Mutating a nanobody against a bacterial DUF3013 family protein

A glutamate in an acidic loop of the target, a bacterial DUF3013 family protein, touched all three CDRs of the starting nanobody. Nearby, CDR3 paired with that loop's backbone and reached a hydrophobic patch. Every structure and outcome here was predicted, with no input from binding experiments.

Target sequence: MKKATMLTYLEEQLEKHLGDYEVGLDWDRKNHTIEVIVRLYAENNEQVAIDDVDGTLSEEEFIEFEDGLLFYNPQKSVVDDEEYLVTIPYEGKKGLRKAVLDGFIHYLKVVLDEGQSDLLDFLSDETAEVFELHWEPADFEAMIKKVAETEKEQWIAYPSY

Starting nanobody: QVQLQESGGGLVQAGGSLRLSCAASGGTFSIAVMAWFRQAPGKAREFAAGIGWKSGRTDYEDSVKGRFTISRDNAKNTMYLQMNSLKPEDTAVYYCAAAQGPILGRSSERGKYDYWGKGTQVTVSS

Folding the sequences together gives this model.
Amino acid sequence: MKKATMLTYLEEQLEKHLGDYEVGLDWDRKNHTIEVIVRLYAENNEQVAIDDVDGTLSEEEFIEFEDGLLFYNPQKSVVDDEEYLVTIPYEGKKGLRKAVLDGFIHYLKVVLDEGQSDLLDFLSDETAEVFELHWEPADFEAMIKKVAETEKEQWIAYPSY
Amino acid sequence: QVQLQESGGGLVQAGGSLRLSCAASGGTFSIAVMAWFRQAPGKAREFAAGIGWKSGRTDYEDSVKGRFTISRDNAKNTMYLQMNSLKPEDTAVYYCAAAQGPILGRSSERGKYDYWGKGTQVTVSS
């Protein structure tokens, strides 16, 4: 029986707690990162034209939004912070405290629940200019602290090749 | 076709000020967001400041907060960047950028902008 790793633990907890959302994992072994990829969907009832990546406006019936949250190794990973909603350092092979991962999962649910509501508001607001998810570092830290009050200290290791 | 023309760049002493302008013209107007990006020698083009065209909401990169002020004049289709307390590290080509309609994503992402000006050089001497 294999010990839990950051990859297997996140996969299990995302399915358990965030199963109503489309969430994926991407492990980049070469760059030493694990990315959590989230997607939100909304019906575009107003048929708002959305600026897409190639500079054309789109009036899709359903809007798909995607964003990423990255776990990285400060000594090994190359990271462009602008590409991610949040970047979270892990401690080499030791990985991360379980409380950090549990806090991440619970806080991510808050972020996605609010984001889904915000996306619907964006599509119904004629003056809306930008939709994005919001990650508040202080709220994340508070969630970690809350979870840690009821857990024994435990580390979840970074996966081996 | 939206066309963007920057002006106001130049040489200035450290501690000085410049005001950049970006005039937008052409096409049926539906611009939702405008921004200033800058590119220092040997570096990637990076976000400096952005403004929502209807809302007037602003966003700033941390290193320019309190020194730079972005604004717009919707009647003239012109965006401005007031740059105060300039430092040598502000030396860059400054680009105006515009997103044609409402966008999904962060305003600091260069890939979210459809139209770009040719840039104006700002040089800050010590």
């Amino acid at each position: 029986m294999k010990k839990a790793t950051m990859l297997t633990y996140l996969e299990e907890q995302l399915e358990k707690h965030l199963g109503d959302y489309e969430v994926g994992l991407d492990w980049d072994r070469k760059n030493h990162t694990i990315e959590v990829i989230v997607r939100l969907y909304a019906e575009n009832n107003e048929q708002v034209a959305i600026d897409d990546v190639d500079g054309t406006l789109s009036e899709e019936e359903f809007i798909e939004f995607e964003d990423g949250l990255l776990f990285y190794n400060p000594q090994k990973s190359v990271v462009d912070d602008e590409e991610y909603l949040v970047t979270i350092p892990y401690e080499g092979k030791k990985g991360l405290r379980k409380a950090v991962l549990d806090g991440f999962i619970h806080y991510l649910k808050v972020v996605l629940d609010e984001g889904q509501s915000d996306l619907l508001d964006f599509l119904s607001d004629e003056t809306a200019e930008v939709f994005e998810l919001h990650w508040e570092p202080a709220d994340f830290e508070a969630m970690i602290k809350k979870v840690a009050e009821t857990e024994k200290e435990q580390w979840i290791a970074y996966p081996s090749y | 076709q939206v066309q963007l023309q920057e002006s106001g760049g130049g040489l200035v002493q450290a501690g000085g000020s410049l005001r950049l302008s970006c005039a937008a013209s052409g096409g049926t107007f539906s611009i939702a967001v405008m921004a200033w990006f800058r590119q220092a020698p040997g570096k990637a083009r990076e976000f400096a400041a952005g403004i929502g065209w209807k809302s007037g909401r602003t966003d700033y990169e941390d290193s320019v907060k309190g020194r730079f002020t972005i604004s717009r004049d919707n009647a003239k289709n012109t965006m401005y960047l007031q740059m105060n307390s300039l430092k040598p590290e502000d030396t860059a080509v400054y680009y105006c950028a515009a997103a044609q309609g409402p966008i999904l994503g962060r305003s600091s992402e260069r890939g979210k902008y459809d139209y770009w000006g040719k840039g104006t050089q700002v040089t800050v001497s010590s």

Numbering is sequential along each chain. Mutated residues always belong to the binder, and their contact partners to the target.

The first variant combined Gln100Glu and Leu104Arg in CDR3. Gln100 had made a backbone hydrogen bond to Asp51, while Leu104 lay against Ile50, Ile63, Phe65, Phe122 and Phe131. By the score, it was far inferior to the start. Glu100 found no steady partner and Arg104 kept only Ile63, suggesting that charge suited the hydrophobic patch poorly.

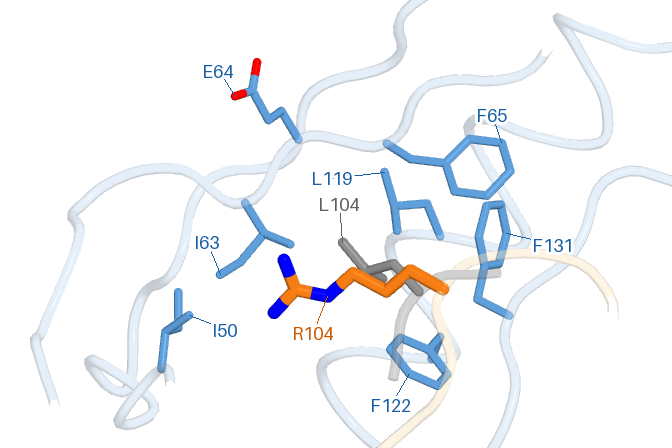
Leu104Arg (old side chain gray, new orange) with target residues including Ile63, Phe65 and Phe122 in blue. These views use one predicted model apiece and draw its polar contacts as dashes; the description keeps to bonds found in a majority of the models.

Ala99Leu and Arg106Ser replaced an alanine that grazed Asp51 and an arginine that formed a salt bridge with Asp67 and touched Tyr84 and Glu132. The score was about level, and the start was retained. Leu99 brushed Val130, Ser106 met Phe65, and binder Ser107 picked up Asp67 and Tyr84, perhaps offsetting the lost bridge.

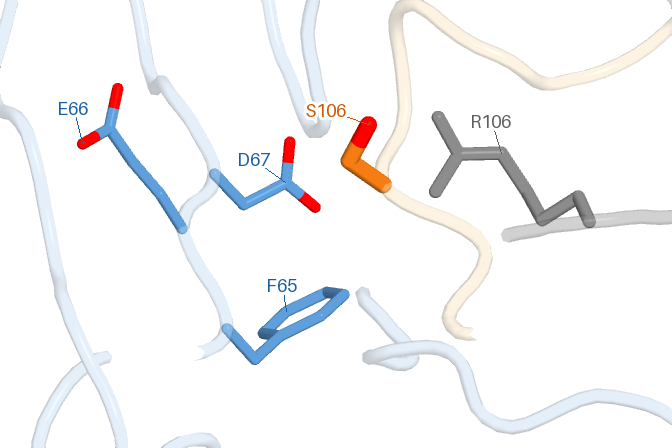
Arg106Ser near target Phe65 and Asp67, with the old binder overlaid on the new pose.

Trp53Phe in CDR2 came with Gly101Lys in CDR3. The tryptophan's backbone had bonded to Glu129, and the glycine had skimmed Asp51 and Leu57. This pair was superior by the score and became the running best. Phe53 kept the bond, Lys101 had no steady partner, and binder Gln100 and Leu104 lost contacts. Contacts did not explain the gain, though added positive charge may have suited the acidic target.

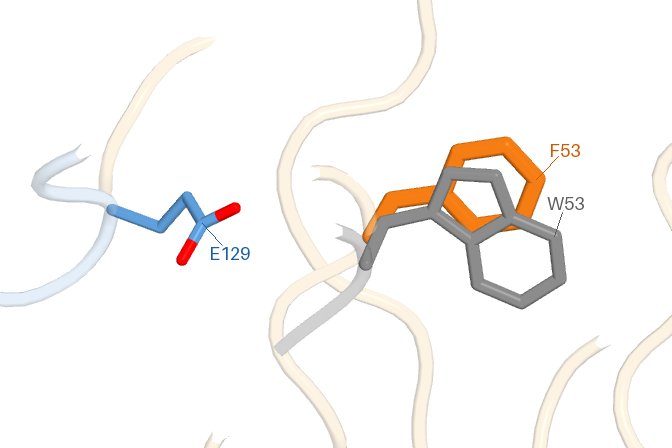
Trp53Phe beside target Glu129.

In CDR2, Gly52Ala and Lys54Arg altered a glycine barely reaching Glu129 and a lysine that touched Thr127 and bonded through its backbone to Glu129. The variant scored as inferior to the running best. Arg54 reproduced those contacts, while Ala52 pressed on Glu129, possibly crowding it.

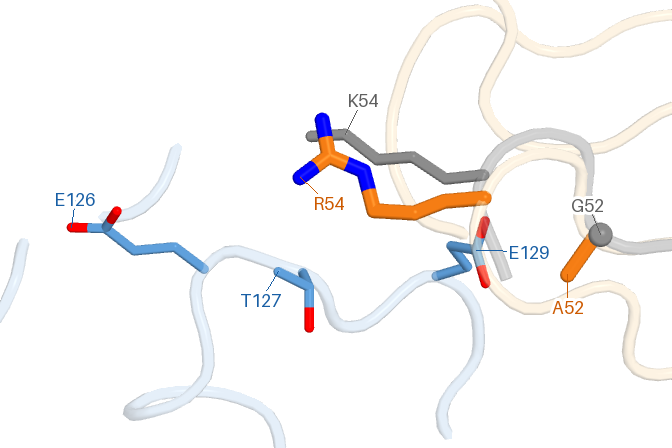
Lys54Arg and Gly52Ala with target Glu126, Thr127 and Glu129.

Ala32Ile enlarged a CDR1 residue that grazed Glu129, and Phe53Trp reverted a position whose backbone bonded to it. The result was inferior by the score. Ile32 packed against Glu129 and Trp53 kept the bond, so the contacts offered no clear cause.

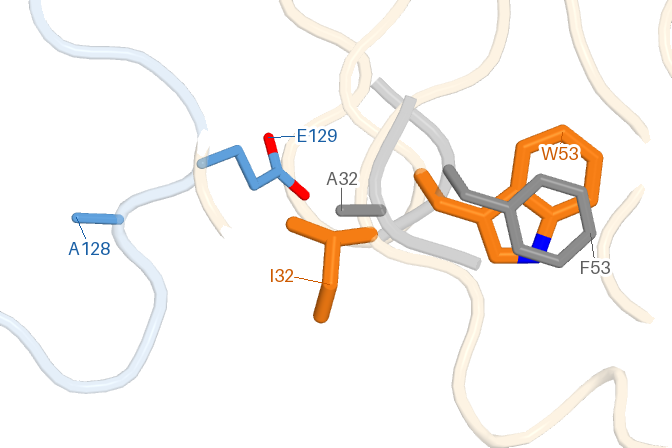
Phe53Trp and Ala32Ile near target Ala128 and Glu129.

Next came Pro102Glu and Ser108Tyr, where proline had rested on Phe122 and Glu129 and serine had brushed Glu82. This variant proved far inferior by the score and could not be placed confidently on the target. Trading a rigid proline for an acid beside Glu129 was a plausible cause, though the tyrosine may have contributed.

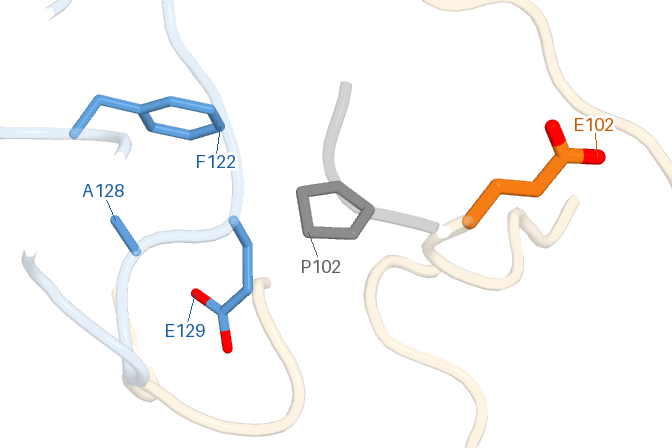
Pro102Glu overlaid on the earlier pose, near target Phe122 and Glu129.

Ala32Val and Ser108Gly changed residues in marginal contact with Glu129 and Glu82, respectively. By the score, the pair was inferior. Val32 leaned on Glu129 and Gly108 still grazed Glu82; the glycine may have loosened CDR3.

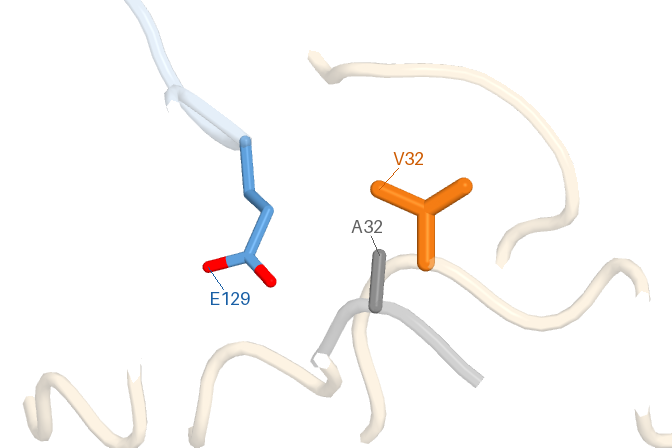
Ala32Val beside target Glu129.

Phe53Tyr was paired with Ile103Leu. Phe53 had its backbone bond to Glu129, while Ile103 lay on Val130 and made backbone-to-backbone hydrogen bonds with Glu129 and Phe131. The variant came out inferior by the score. All those contacts survived, leaving the cause unclear, although β-branched isoleucine may better support an extended backbone.

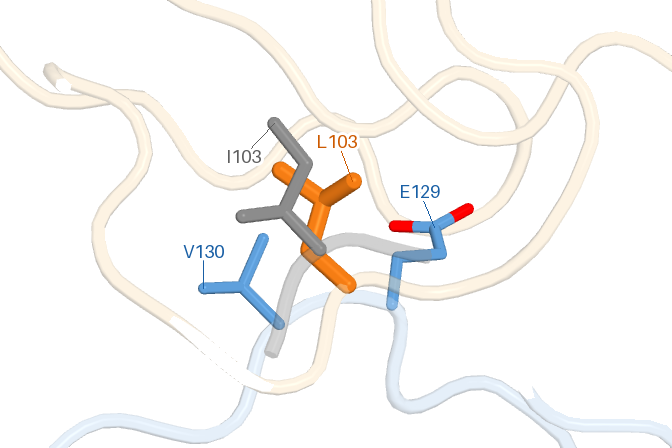
Ile103Leu with target Glu129 and Val130.

Val33Thr and Ser108Thr replaced a CDR1 valine packed against Glu129 and the serine near Glu82. The score marked this variant as inferior. Thr33 only skimmed Glu129 and Val130, and binder Phe53 lost its backbone bond, suggesting a looser fit around the glutamate.

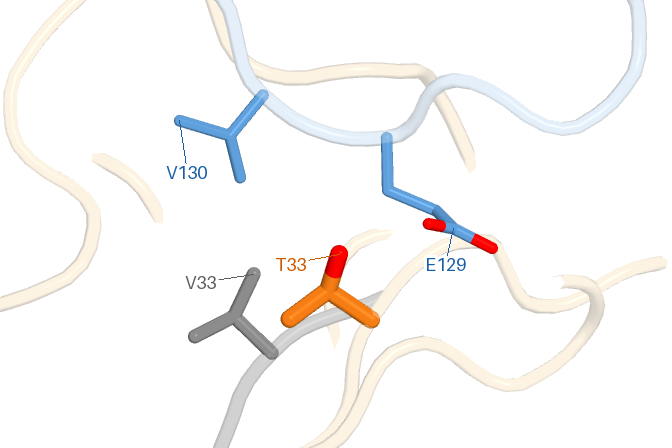
Val33Thr with target Glu129 and Val130.

Gly52His and Gly105Lys added side chains where one glycine had grazed Glu129 and the other had paired with the backbone of Phe131. Together they were far inferior by the score. No reliable pose emerged, probably because one or both sites lacked room.

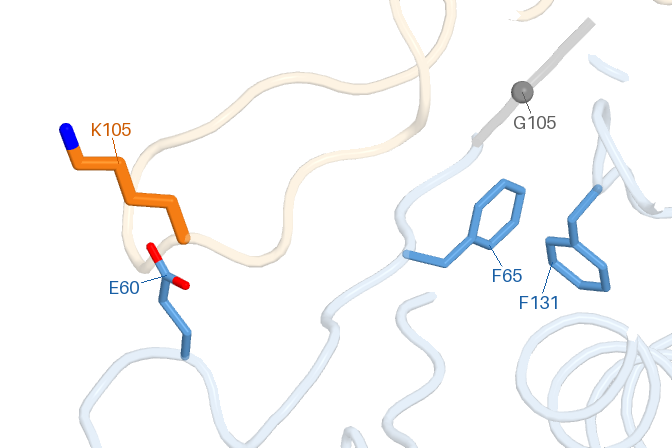
Gly105Lys overlaid on the earlier pose, near target Phe65 and Phe131.

Val33Ile and Gly105Ala each added one carbon, at the valine on Glu129 and the glycine bonded to Phe131. This variant also scored as far inferior, with no dependable placement. Even a methyl at 105 may have disrupted backbone pairing, although Ile33 could have shared the blame.

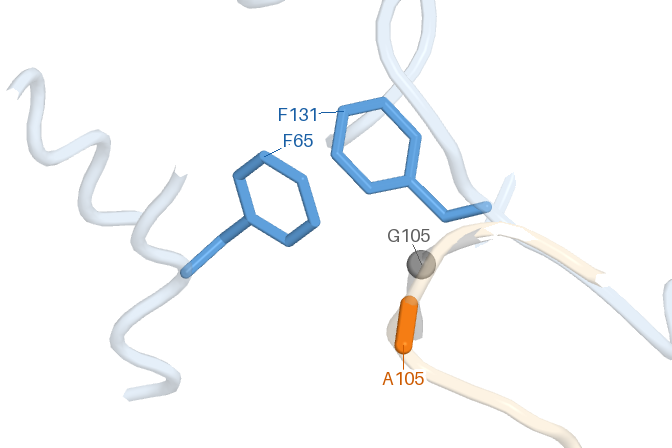
Gly105Ala near target Phe65 and Phe131.

Ile103Met with Gly105Lys changed both residues paired with the target backbone at Glu129 and Phe131. The outcome was far inferior by the score, and the binding geometry was uncertain. Losing Gly105 was the common thread in these three variants, pointing to a need for glycine.

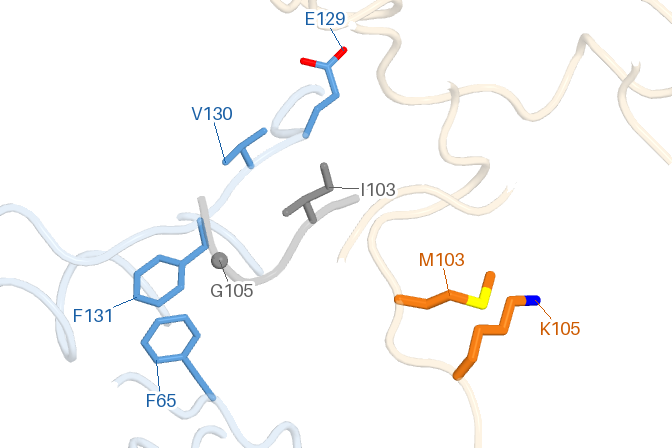
Ile103Met and Gly105Lys overlaid on the earlier pose, near target Val130 and Phe131.

Gly52Ser and Lys54Glu revisited the glycine beside Glu129 and the lysine touching Thr127 and Glu129. Judged by the score, the variant was inferior. Glu54 kept the lysine's contacts, and binder Ser52 and Ala32 packed against Glu129. Crowding or an extra acid beside the acidic loop could have been responsible.

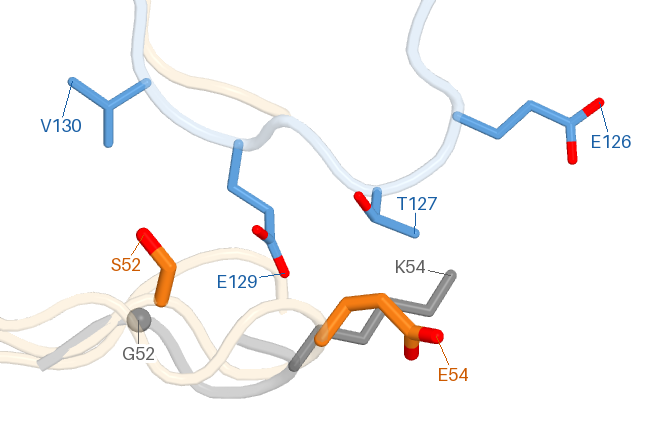
Lys54Glu and Gly52Ser near target Glu126, Thr127 and Glu129.

Leu104Ile and Ser108Asn replaced the leucine, by then resting on Phe122 and Phe131, and the serine grazing Glu82. They were inferior by the score. Ile104 touched Ile50, Phe65 and Phe122 but lost Phe131, while Asn108 remained peripheral. Shape perhaps mattered more than breadth of contact.

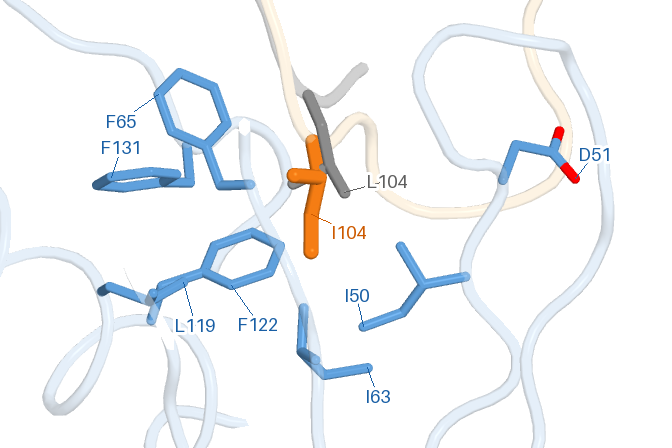
Leu104Ile among target Ile50, Phe65, Phe122 and Phe131.

Ala32Ile returned alongside Glu109Gln, at positions barely reaching Glu129 and Glu82, respectively. Superior by the score, this variant became the running best. Ile32 packed against Glu129, Gln109 brushed Glu82 and Glu83, and binder Lys54 gained a bond to the Glu126 backbone, though binder Phe53 and Pro102 lost contacts. Since enlarging residue 32 had accompanied earlier losses, relief of charge repulsion at 109 seemed the likelier explanation, but it was never isolated.

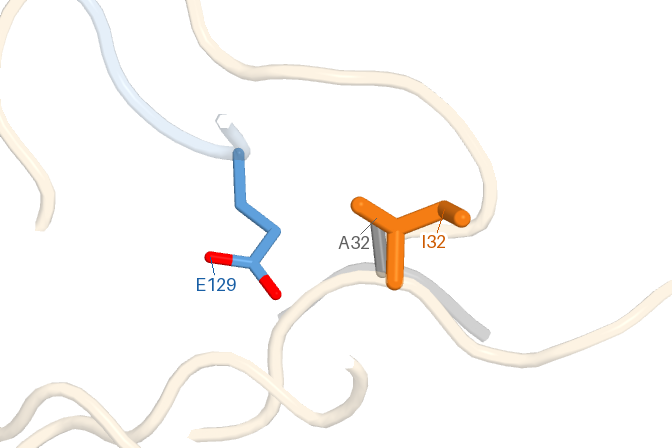
Ala32Ile beside target Glu129.

Arg57Gln and Ile103Glu replaced a CDR2 arginine bridging to Asp125 and the backbone-paired isoleucine on Val130. The pair was far inferior by the score and gave no trustworthy pose. Removing a salt bridge and putting an acid on a hydrophobic contact could both have hurt.

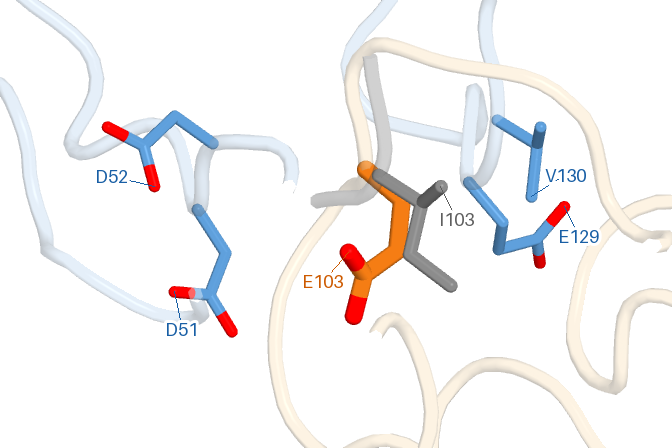
Ile103Glu near target Asp51, Glu129 and Val130.

Leu104Phe and Arg110Asn changed the leucine on Phe122 and a CDR3 arginine bridging to Asp80 and Glu82. By the score, this was inferior to the running best. Phe104 additionally reached Ile63, Phe65 and Phe131, but Asn110 held nothing steadily, so the lost salt bridges may have outweighed the added packing.

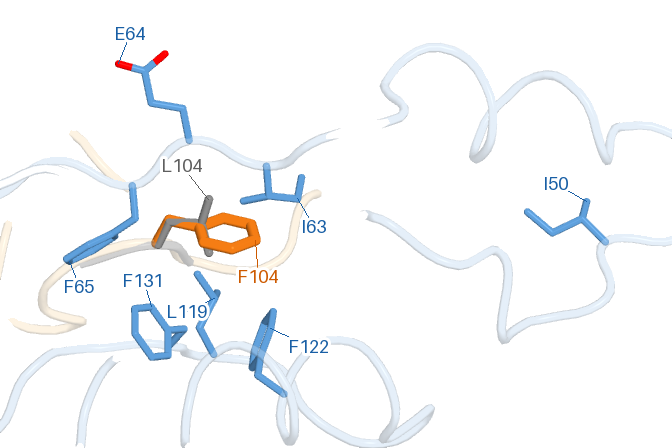
Leu104Phe among target Ile63, Phe65, Phe122 and Phe131.

Lys54Asp and Arg110Tyr removed the lysine contacting Glu126, Thr127 and Glu129 and that same bridging arginine. The variant was far inferior by the score. Asp54 kept only its backbone bond and brought negative charge close to Glu129, while Tyr110 had no stable partner. Charge complementarity probably suffered at both sites.

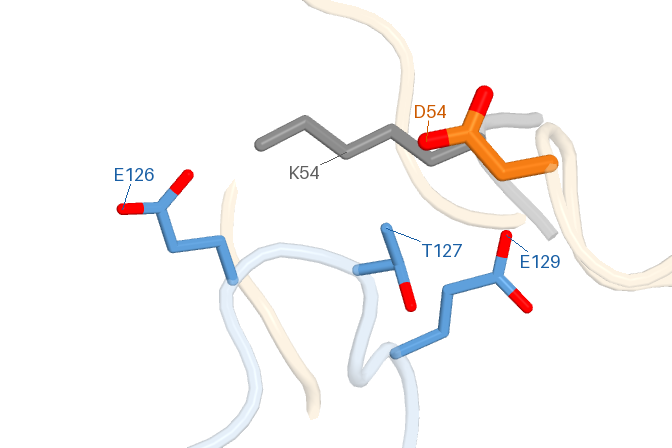
Lys54Asp near target Glu126, Thr127 and Glu129.

The overall best carried Ala32Ile, Trp53Phe, Gly101Lys and Glu109Gln. It was far superior to the start by the score, with a moderately confident predicted interface.

Final nanobody: QVQLQESGGGLVQAGGSLRLSCAASGGTFSIIVMAWFRQAPGKAREFAAGIGFKSGRTDYEDSVKGRFTISRDNAKNTMYLQMNSLKPEDTAVYYCAAAQKPILGRSSQRGKYDYWGKGTQVTVSS

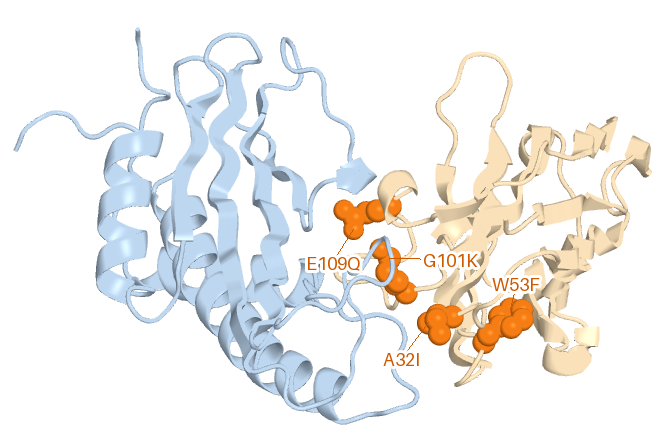
The final complex, with the target pale blue, the binder pale orange and mutated side chains as orange spheres.

The predictions favored a binder whose CDR3 paired with the target backbone at Glu129 and Phe131, using isoleucine at 103 and glycine at 105, with leucine at 104 on the hydrophobic patch. Around target Glu129, they favored aliphatic packing from binder Val33 and Ile32, hydrogen bonding from Ser55, glycine at 52 and phenylalanine at 53. Positive side chains at binder positions 54, 57, 106 and 110 complemented the acidic surface, although Arg106 appeared replaceable. Because mutations came in pairs, these preferences remained inferences, but the changes to avoid appeared to be any side chain at 105, charge at 102 through 104, an acid at 54 and loss of Arg110.